The target is an ABM domain-containing protein.

Target sequence: MIVVAAKLKAVEGKGDELEKEFRKLAPKVLKDPGAIIYVVHRKVDAPNEFLVYEKYESGEALKFHGSTEHFREFSKAIATLLDGRPEVGIYNELT

Starting nanobody, numbered sequentially along its chain: QVQLVESGGGLVQAGASLRLSCAASGSISDSDILSLGWYRQAPGKQRELVAAINSLYGGINYADSVKGRFTISRDRAKNMVYLQMNSLKPEDTAVYYCNFLLLKDDYVESSWGQGTQVTVSS

Predicted structure:
Amino acid sequence: MIVVAAKLKAVEGKGDELEKEFRKLAPKVLKDPGAIIYVVHRKVDAPNEFLVYEKYESGEALKFHGSTEHFREFSKAIATLLDGRPEVGIYNELT
Amino acid sequence: QVQLVESGGGLVQAGASLRLSCAASGSISDSDILSLGWYRQAPGKQRELVAAINSLYGGINYADSVKGRFTISRDRAKNMVYLQMNSLKPEDTAVYYCNFLLLKDDYVESSWGQGTQVTVSS
């Protein structure tokens, strides 16, 4: 299985708006074929910082997720909310 | 199968600039490329990330030691990735490796080049 761990940082004062966009997105991602986990975390001591943990059955499932209208809409909505570029790690699940 | 070939390494003085290039050959769809970037390994040290471009969320990662001095870029049409290295220091001396992370059916495959030597003299 393929895991994505992404760290996103909101511009000062935009953390709540970024959270709102994630709360709209996450249920839709979980309906994508082969999307197993999509969980968004807000950092306790840095409320503009977010961690997204994602798991997909296959490369095709990840490609499908990336091509959805709801993900494209999300990407547009958050473009002005982000402070810098997200940090993205990609992992093969071992256990 | 993807093959990666680095170029642009060499011997330079401290403060100089170099531009590394990585050419990917073989059958590659842009949609299969999850990440591409540069790693380096100095003698007696572990291989470390220098810079990487990730396709998801548009992320770019830099090592703290190179921020503000190095810039990664890509040419999607040519399947090329570049590393512009400015204000080079002796501690930047290493073998630099190109790396692509490629989607396969049920896993991610890491492809590496053979490396190009960068030597920065004081």
């Amino acid at each position: 299985m393929i895991v994505v761990a992404a760290k996103l940082k909101a511009v000062e004062g935009k953390g709540d708006e970024l959270e709102k966009e994630f709360r709209k997105l996450a249920p839709k991602v979980l309906k994508d074929p082969g999307a197993i986990i999509y969980v968004v975390h807000r950092k306790v001591d840095a409320p503009n910082e977010f961690l997204v943990y994602e798991k997909y059955e296959s490369g095709e499932a990840l490609k499908f997720h990336g091509s959805t209208e709801h993900f494209r809409e999300f990407s547009k909505a958050i473009a002005t909310l982000l402070d810098g570029r997200p940090e993205v790690g990609i992992y093969n699940e071992l256990t | 199968q993807v093959q990666l070939v680095e170029s642009g390494g060499g011997l330079v003085q401290a403060g100089a600039s170099l531009r590394l290039s990585c050419a990917a050959s073989g059958s590659i769809s842009d949609s299969d490329i999850l990440s591409l970037g540069w790693y380096r390994q100095a003698p007696g040290k572990q291989r470390e990330l220098v810079a990487a471009i990730n396709s998801l969320y548009g992320g770019i990662n830099y090592a703290d030691s190179v921020k503000g001095r190095f810039t990664i870029s890509r040419d999607r049409a040519k399947n090329m990735v570049y590393l512009q290295m400015n204000s080079l220091k002796p501690e930047d001396t290493a073998v630099y490796y190109c790396n692509f992370l490629l989607l396969k059916d049920d896993y991610v495959e890491s492809s590496w080049g053979q490396g190009t030597q960068v030597t920065v003299s004081s």

All structures and binding outcomes here are computed predictions, not laboratory measurements.

The N54->F/V108->A variant probably binds more strongly than the starting nanobody. In CDR2, N54 rests against target V88 and hydrogen-bonds to its backbone. F54 gives up that bond but covers both V88 and I90, nonpolar strand residues that suit an aromatic ring. In CDR3, A108 loses touch with target I2 while keeping the backbone hydrogen bond to target N92. Binder L101 also reaches target I90, and binder L34 leaves target L62. Better nonpolar coverage may explain the gain, though neither replacement is tested alone. This becomes the working design.

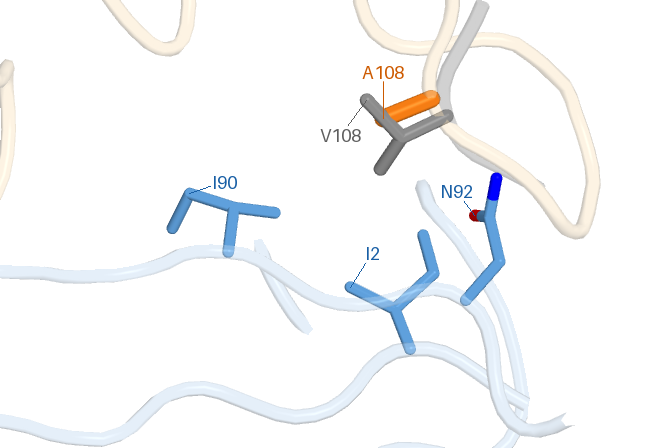
Binder V108->A beside target I2, I90 and N92, with the old side chain gray, the new one orange and target residues blue. Here and below, any dashes link polar atoms that lie close in one sampled model; only those that persist from model to model count as bonds in the text.

In the D32->N/F54->G variant, the predicted bond with the target is far weaker than in the working design. It has no reliable pose, so only the old contacts offer clues. Asparagine lacks the charge for the salt bridge between CDR1 residue D32 and target K63, and glycine has no side chain to cover target V88 and I90. Either loss could matter.

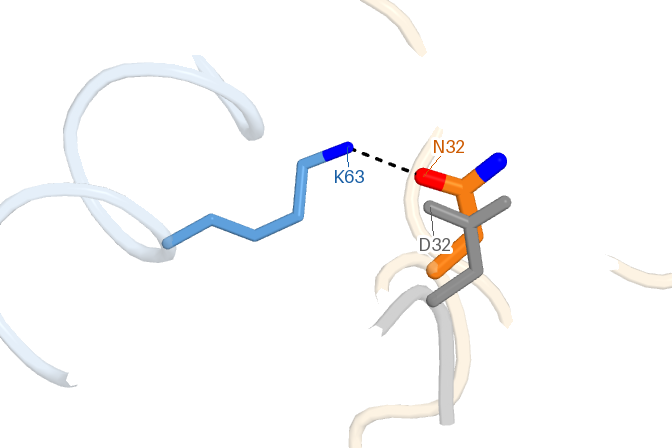
Binder D32->N beside target K63.

Basically, G58->S/D105->T pushes predicted binding upward. Both positions hydrogen-bond through their backbones before and after, binder 58 to target R85 and binder 105 to target G59. These unchanged contacts do not explain the improvement. Both replacements join the working design.

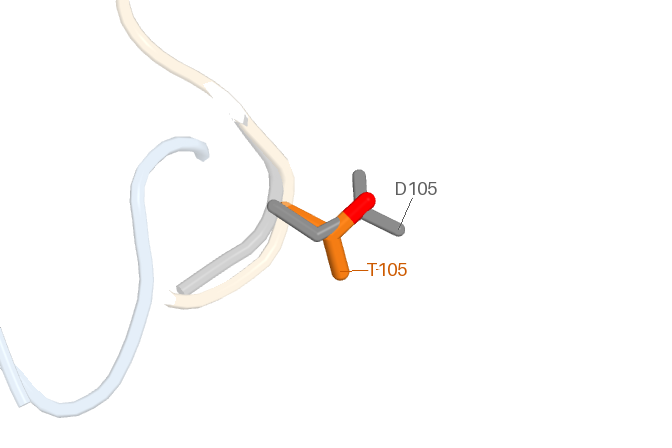
Binder D105->T, with no target residue near enough to draw.

Where Y57->W/S58->Q/I60->W is made, the binder's modelled affinity slips. Binder Y57 sits in a pocket of target A6, E54, F71, F74, P86 and V88, hydrogen-bonding to target Y38 and E54. W57 reaches additional target residues, L8, F22 and V52, and still bonds to E54, but loses F71 and the Y38 bond. Binder Q58 and W60 retain the contacts with target R85 and P86, while binder L34 leaves target I90. The pocket may reward a precise polar fit over extra bulk.

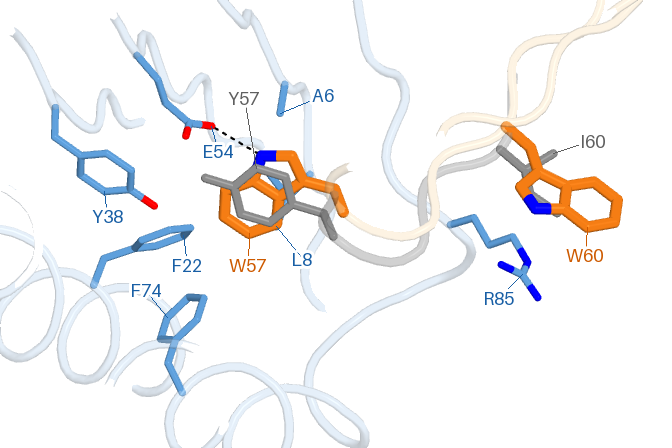
Binder Y57->W/I60->W among target A6, L8, F22, Y38, E54, F74 and R85.

The Y57->G/K104->T variant is expected to bind much less strongly. It cannot be placed on the target with confidence. Glycine removes both the ring that fills the pocket and the hydroxyl that suits target Y38 and E54. Since K104 in CDR3 only grazes target G59, losing the tyrosine is the likelier cause.

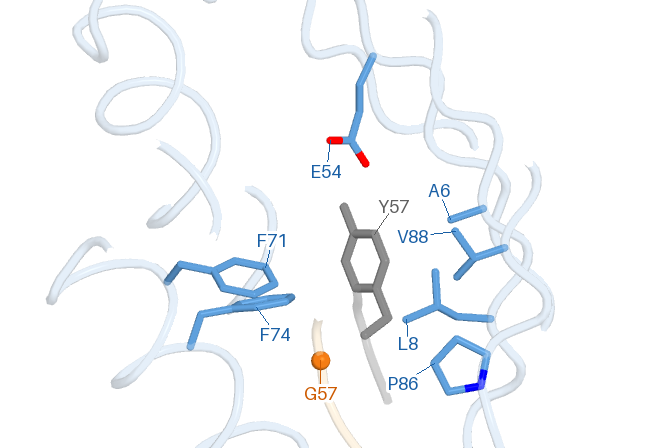
Binder Y57->G among target A6, L8, E54, F71, F74, P86 and V88.

In the D32->Y/G59->A variant, computed binding is weaker than in the working design. Binder Y32 lies against target K63 but cannot form the salt bridge, and binder L103 loses its contact with that lysine. In CDR2, A59 presses on target P86 and V88, which the glycine hardly reaches, and binder L34 regains target L62. The added packing may not make up for the missing charge pair.

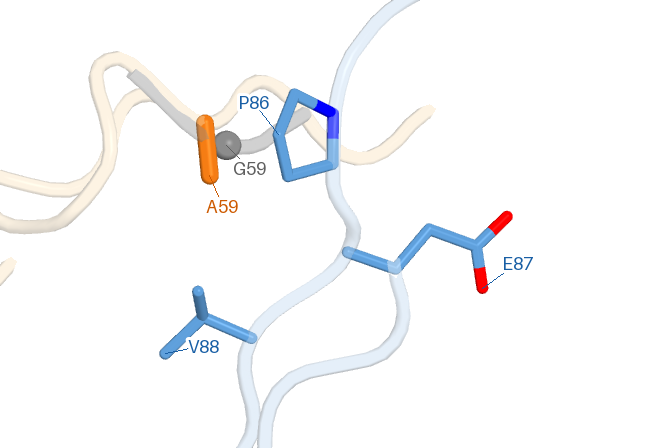
Binder G59->A beside target P86, E87 and V88.

Y57->G/S58->G/Y107->T drives predicted binding sharply downward, and no dependable pose emerges. The pocket tyrosine is again absent. Binder 58 returns to a glycine that bonds to target R85 in earlier designs, and Y107 in CDR3 only brushes target I2 and N92, so the emptied pocket is the main suspect.

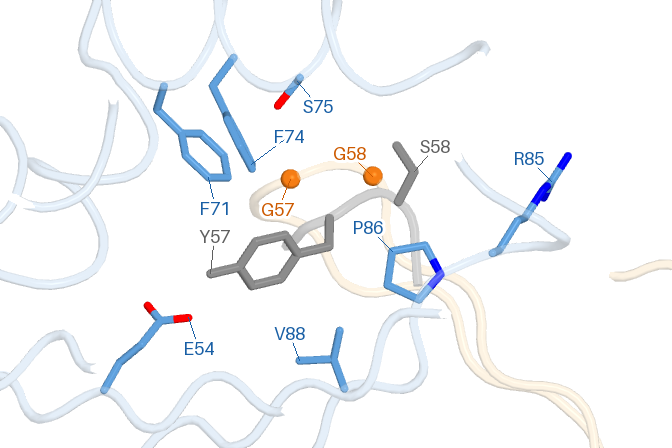
Binder Y57->G/S58->G among target E54, F71, F74, S75, R85, P86 and V88.

With L103->Y, the binder's predicted affinity climbs. Both side chains at this CDR3 position lie on target helix residues G59, L62 and K63, and binder L34 now picks up target L62 as well. The broader ring plausibly covers the helix more fully, including the flat spot at the glycine and the nonpolar stem of the lysine. The gain belongs to this single replacement, which is carried forward.

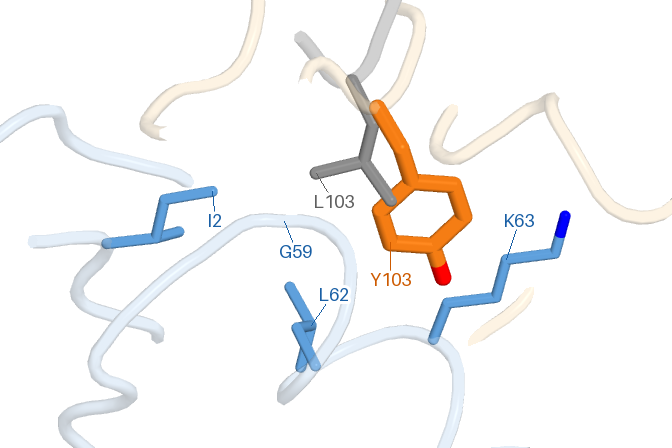
Binder L103->Y beside target I2, G59, L62 and K63.

The D30->S/K104->G variant probably binds about as strongly as the working design. Position 30 in CDR1 has no lasting target contact either way, and binder 104 only skims target G59 and E60. Framework K67 gains a salt bridge with target E87, while binder L34, N61 and L101 come off target L62, E87 and I90, respectively. These changes may cancel out, and the working design stays as it is.

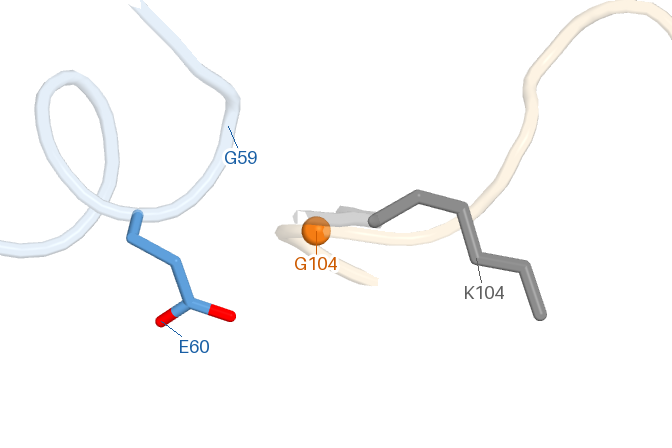
Binder K104->G beside target G59 and E60.

In the S58->L/G59->D variant, the modelled bond with the target is much weaker, with no trustworthy pose. In the working design, binder S58 bonds to target R85 through its backbone, and binder G59 lightly touches target R85, P86 and V88. Aspartate may crowd that space or put a charge against nonpolar groups, though the leucine could also contribute.

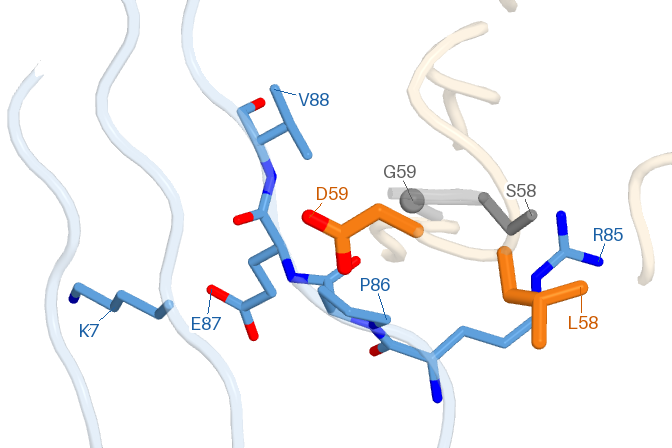
Binder S58->L/G59->D laid onto the working design's pose, beside target K7, R85, P86, E87 and V88.

Basically, F54->E/S58->D pushes computed binding downward. The glutamate at binder 54 still meets target V88 but loses I90. Binder D58 keeps the backbone bond to target R85 and adds a salt bridge with it. That new pair apparently cannot offset trading an aromatic ring for a charge on a nonpolar patch.

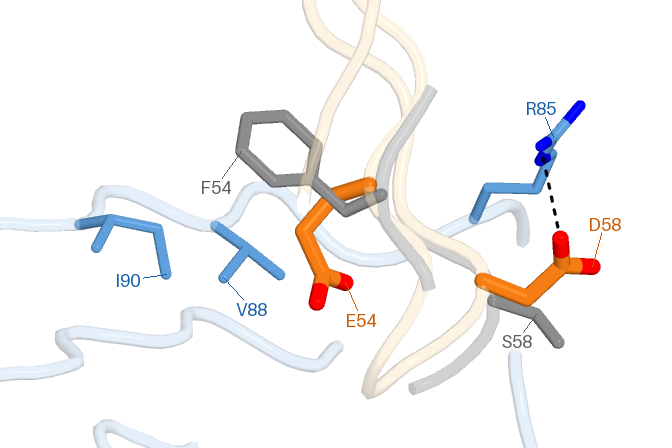
Binder F54->E/S58->D beside target R85, V88 and I90.

Where S31->D/I53->D is made, expected affinity falls steeply, and the pose becomes uncertain. Binder S31 and I53 make only glancing contact with target K63 and R85, respectively, so lost contacts do not explain a drop this large. One possibility is that I53 supports the shape of CDR2 in a way a charged residue cannot.

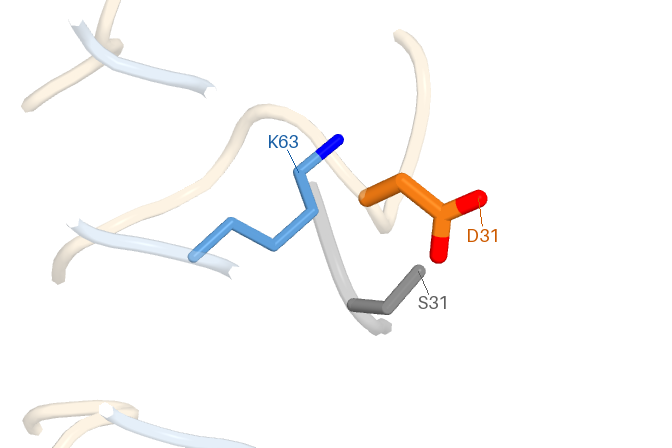
Binder S31->D beside target K63.

The Y57->F/K104->N variant is predicted to bind far less strongly. Binder F57 still occupies the pocket, against target A6, L8, F22, F71, F74 and P86, but loses the hydrogen bonds to Y38 and E54 and the packing against E54 and V88. Binder 104 remains peripheral, and framework K67 gains its salt bridge with target E87. The missing hydroxyl is the likely cause, since it leaves the pocket's polar groups without their binder partner.

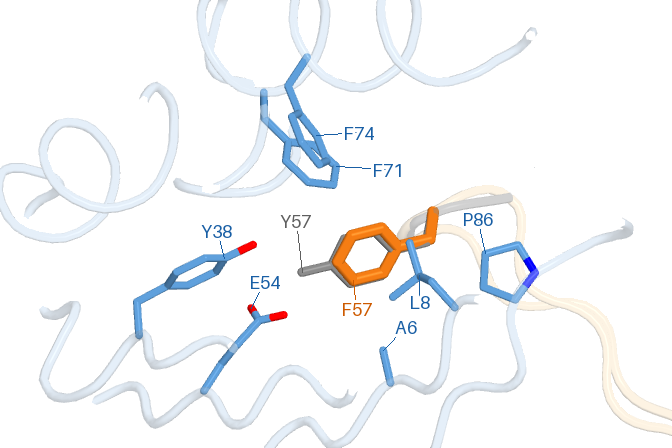
Binder Y57->F among target A6, L8, Y38, E54, F71, F74 and P86.

In the S58->R/L101->F variant, predicted binding is about as strong as in the working design, which is retained. Binder R58 preserves the backbone bond to target R85 despite the like charges. In CDR3, F101 loses the leucine's contact with target I90. Binder L34, N61 and Y103 also leave target L62, E87 and G59, respectively, perhaps balanced by a salt bridge from binder K67 to target E87.

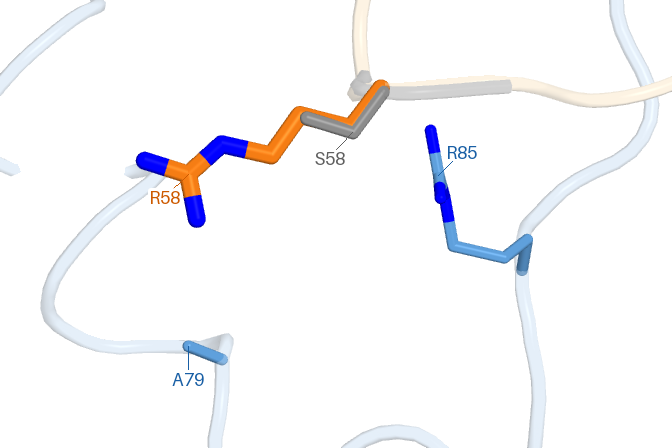
Binder S58->R beside target A79 and R85.

Y57->R/A108->G sends modelled binding sharply downward. Binder R57 forms a salt bridge with target E54 but keeps only F71 of the nonpolar pocket contacts and loses the Y38 bond. Binder G108 no longer bonds to target N92, binder N61 leaves target E87, and the pose shifts. Matching the pocket's charge seems a poor substitute for filling it, though a more flexible CDR3 may add to the loss.

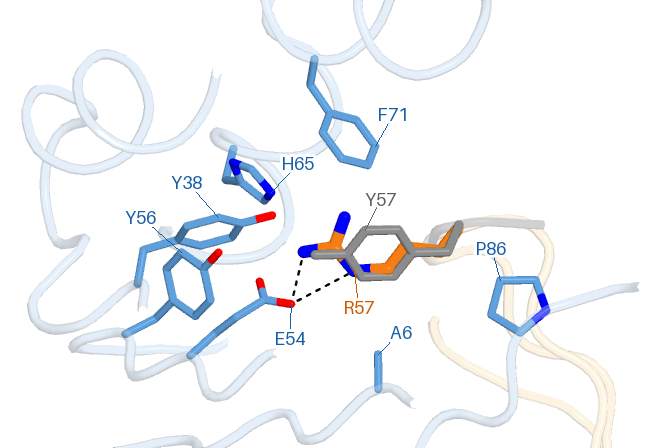
Binder Y57->R among target A6, Y38, E54, Y56, H65, F71 and P86.

With S29->D/D30->S/K104->G, the binder's predicted affinity climbs. None of the three new residues touches the target consistently. As with D30->S/K104->G, binder K67 pairs with target E87 while binder L34, N61 and L101 each lose a packing contact. That pair of replacements is roughly neutral, so adding S29->D in CDR1 appears to make the difference, for reasons the contacts do not reveal. All three are kept.

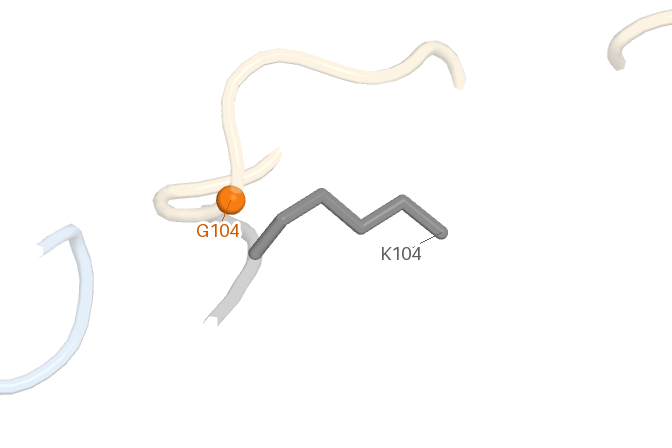
Binder K104->G, with no target residue close enough to draw.

This last design is the best overall, with a confidently modelled interface and far stronger predicted binding than the starting nanobody. It carries S29->D/D30->S/N54->F/G58->S/L103->Y/K104->G/D105->T/V108->A.

Final sequence: QVQLVESGGGLVQAGASLRLSCAASGSIDSSDILSLGWYRQAPGKQRELVAAIFSLYSGINYADSVKGRFTISRDRAKNMVYLQMNSLKPEDTAVYYCNFLLYGTDYAESSWGQGTQVTVSS

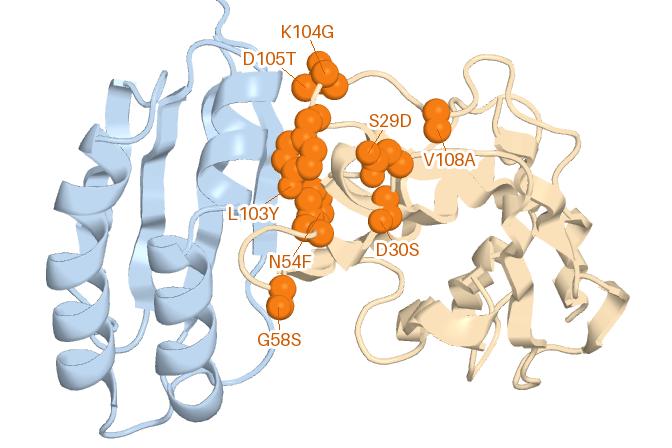
The final complex, with the target pale blue, the binder pale orange and side chains that differ from the start as orange spheres.

Above all, the predictions favor tyrosine at binder 57, with its ring in the pocket around target A6, F71, F74, P86 and V88 and its hydroxyl paired with target Y38 and E54. Every design that replaces it fares worse, although each also carries other replacements. They also favor an aromatic F54 over target V88 and I90, a broad Y103 on the helix at target G59, L62 and K63, and an acidic D32 opposite target K63. Supporting contacts come from nonpolar binder L34 on target I90, L56 on target V4 and L62, and I60 along target R85 and P86. Binder N61 bonds to the backbone of target V88, and framework K67 pairs with target E87.

Binder 58 works through its backbone and keeps that bond with several side chains, serine being the one retained. An acidic residue at binder 29 appears helpful alongside S30 and G104, without direct contact. The predictions argue against changing Y57, even to another aromatic. With less certainty, because the replacements come in pairs, they also disfavor removing the charge at binder 32, glycine or glutamate at binder 54, and aspartate at binder 53 or 59.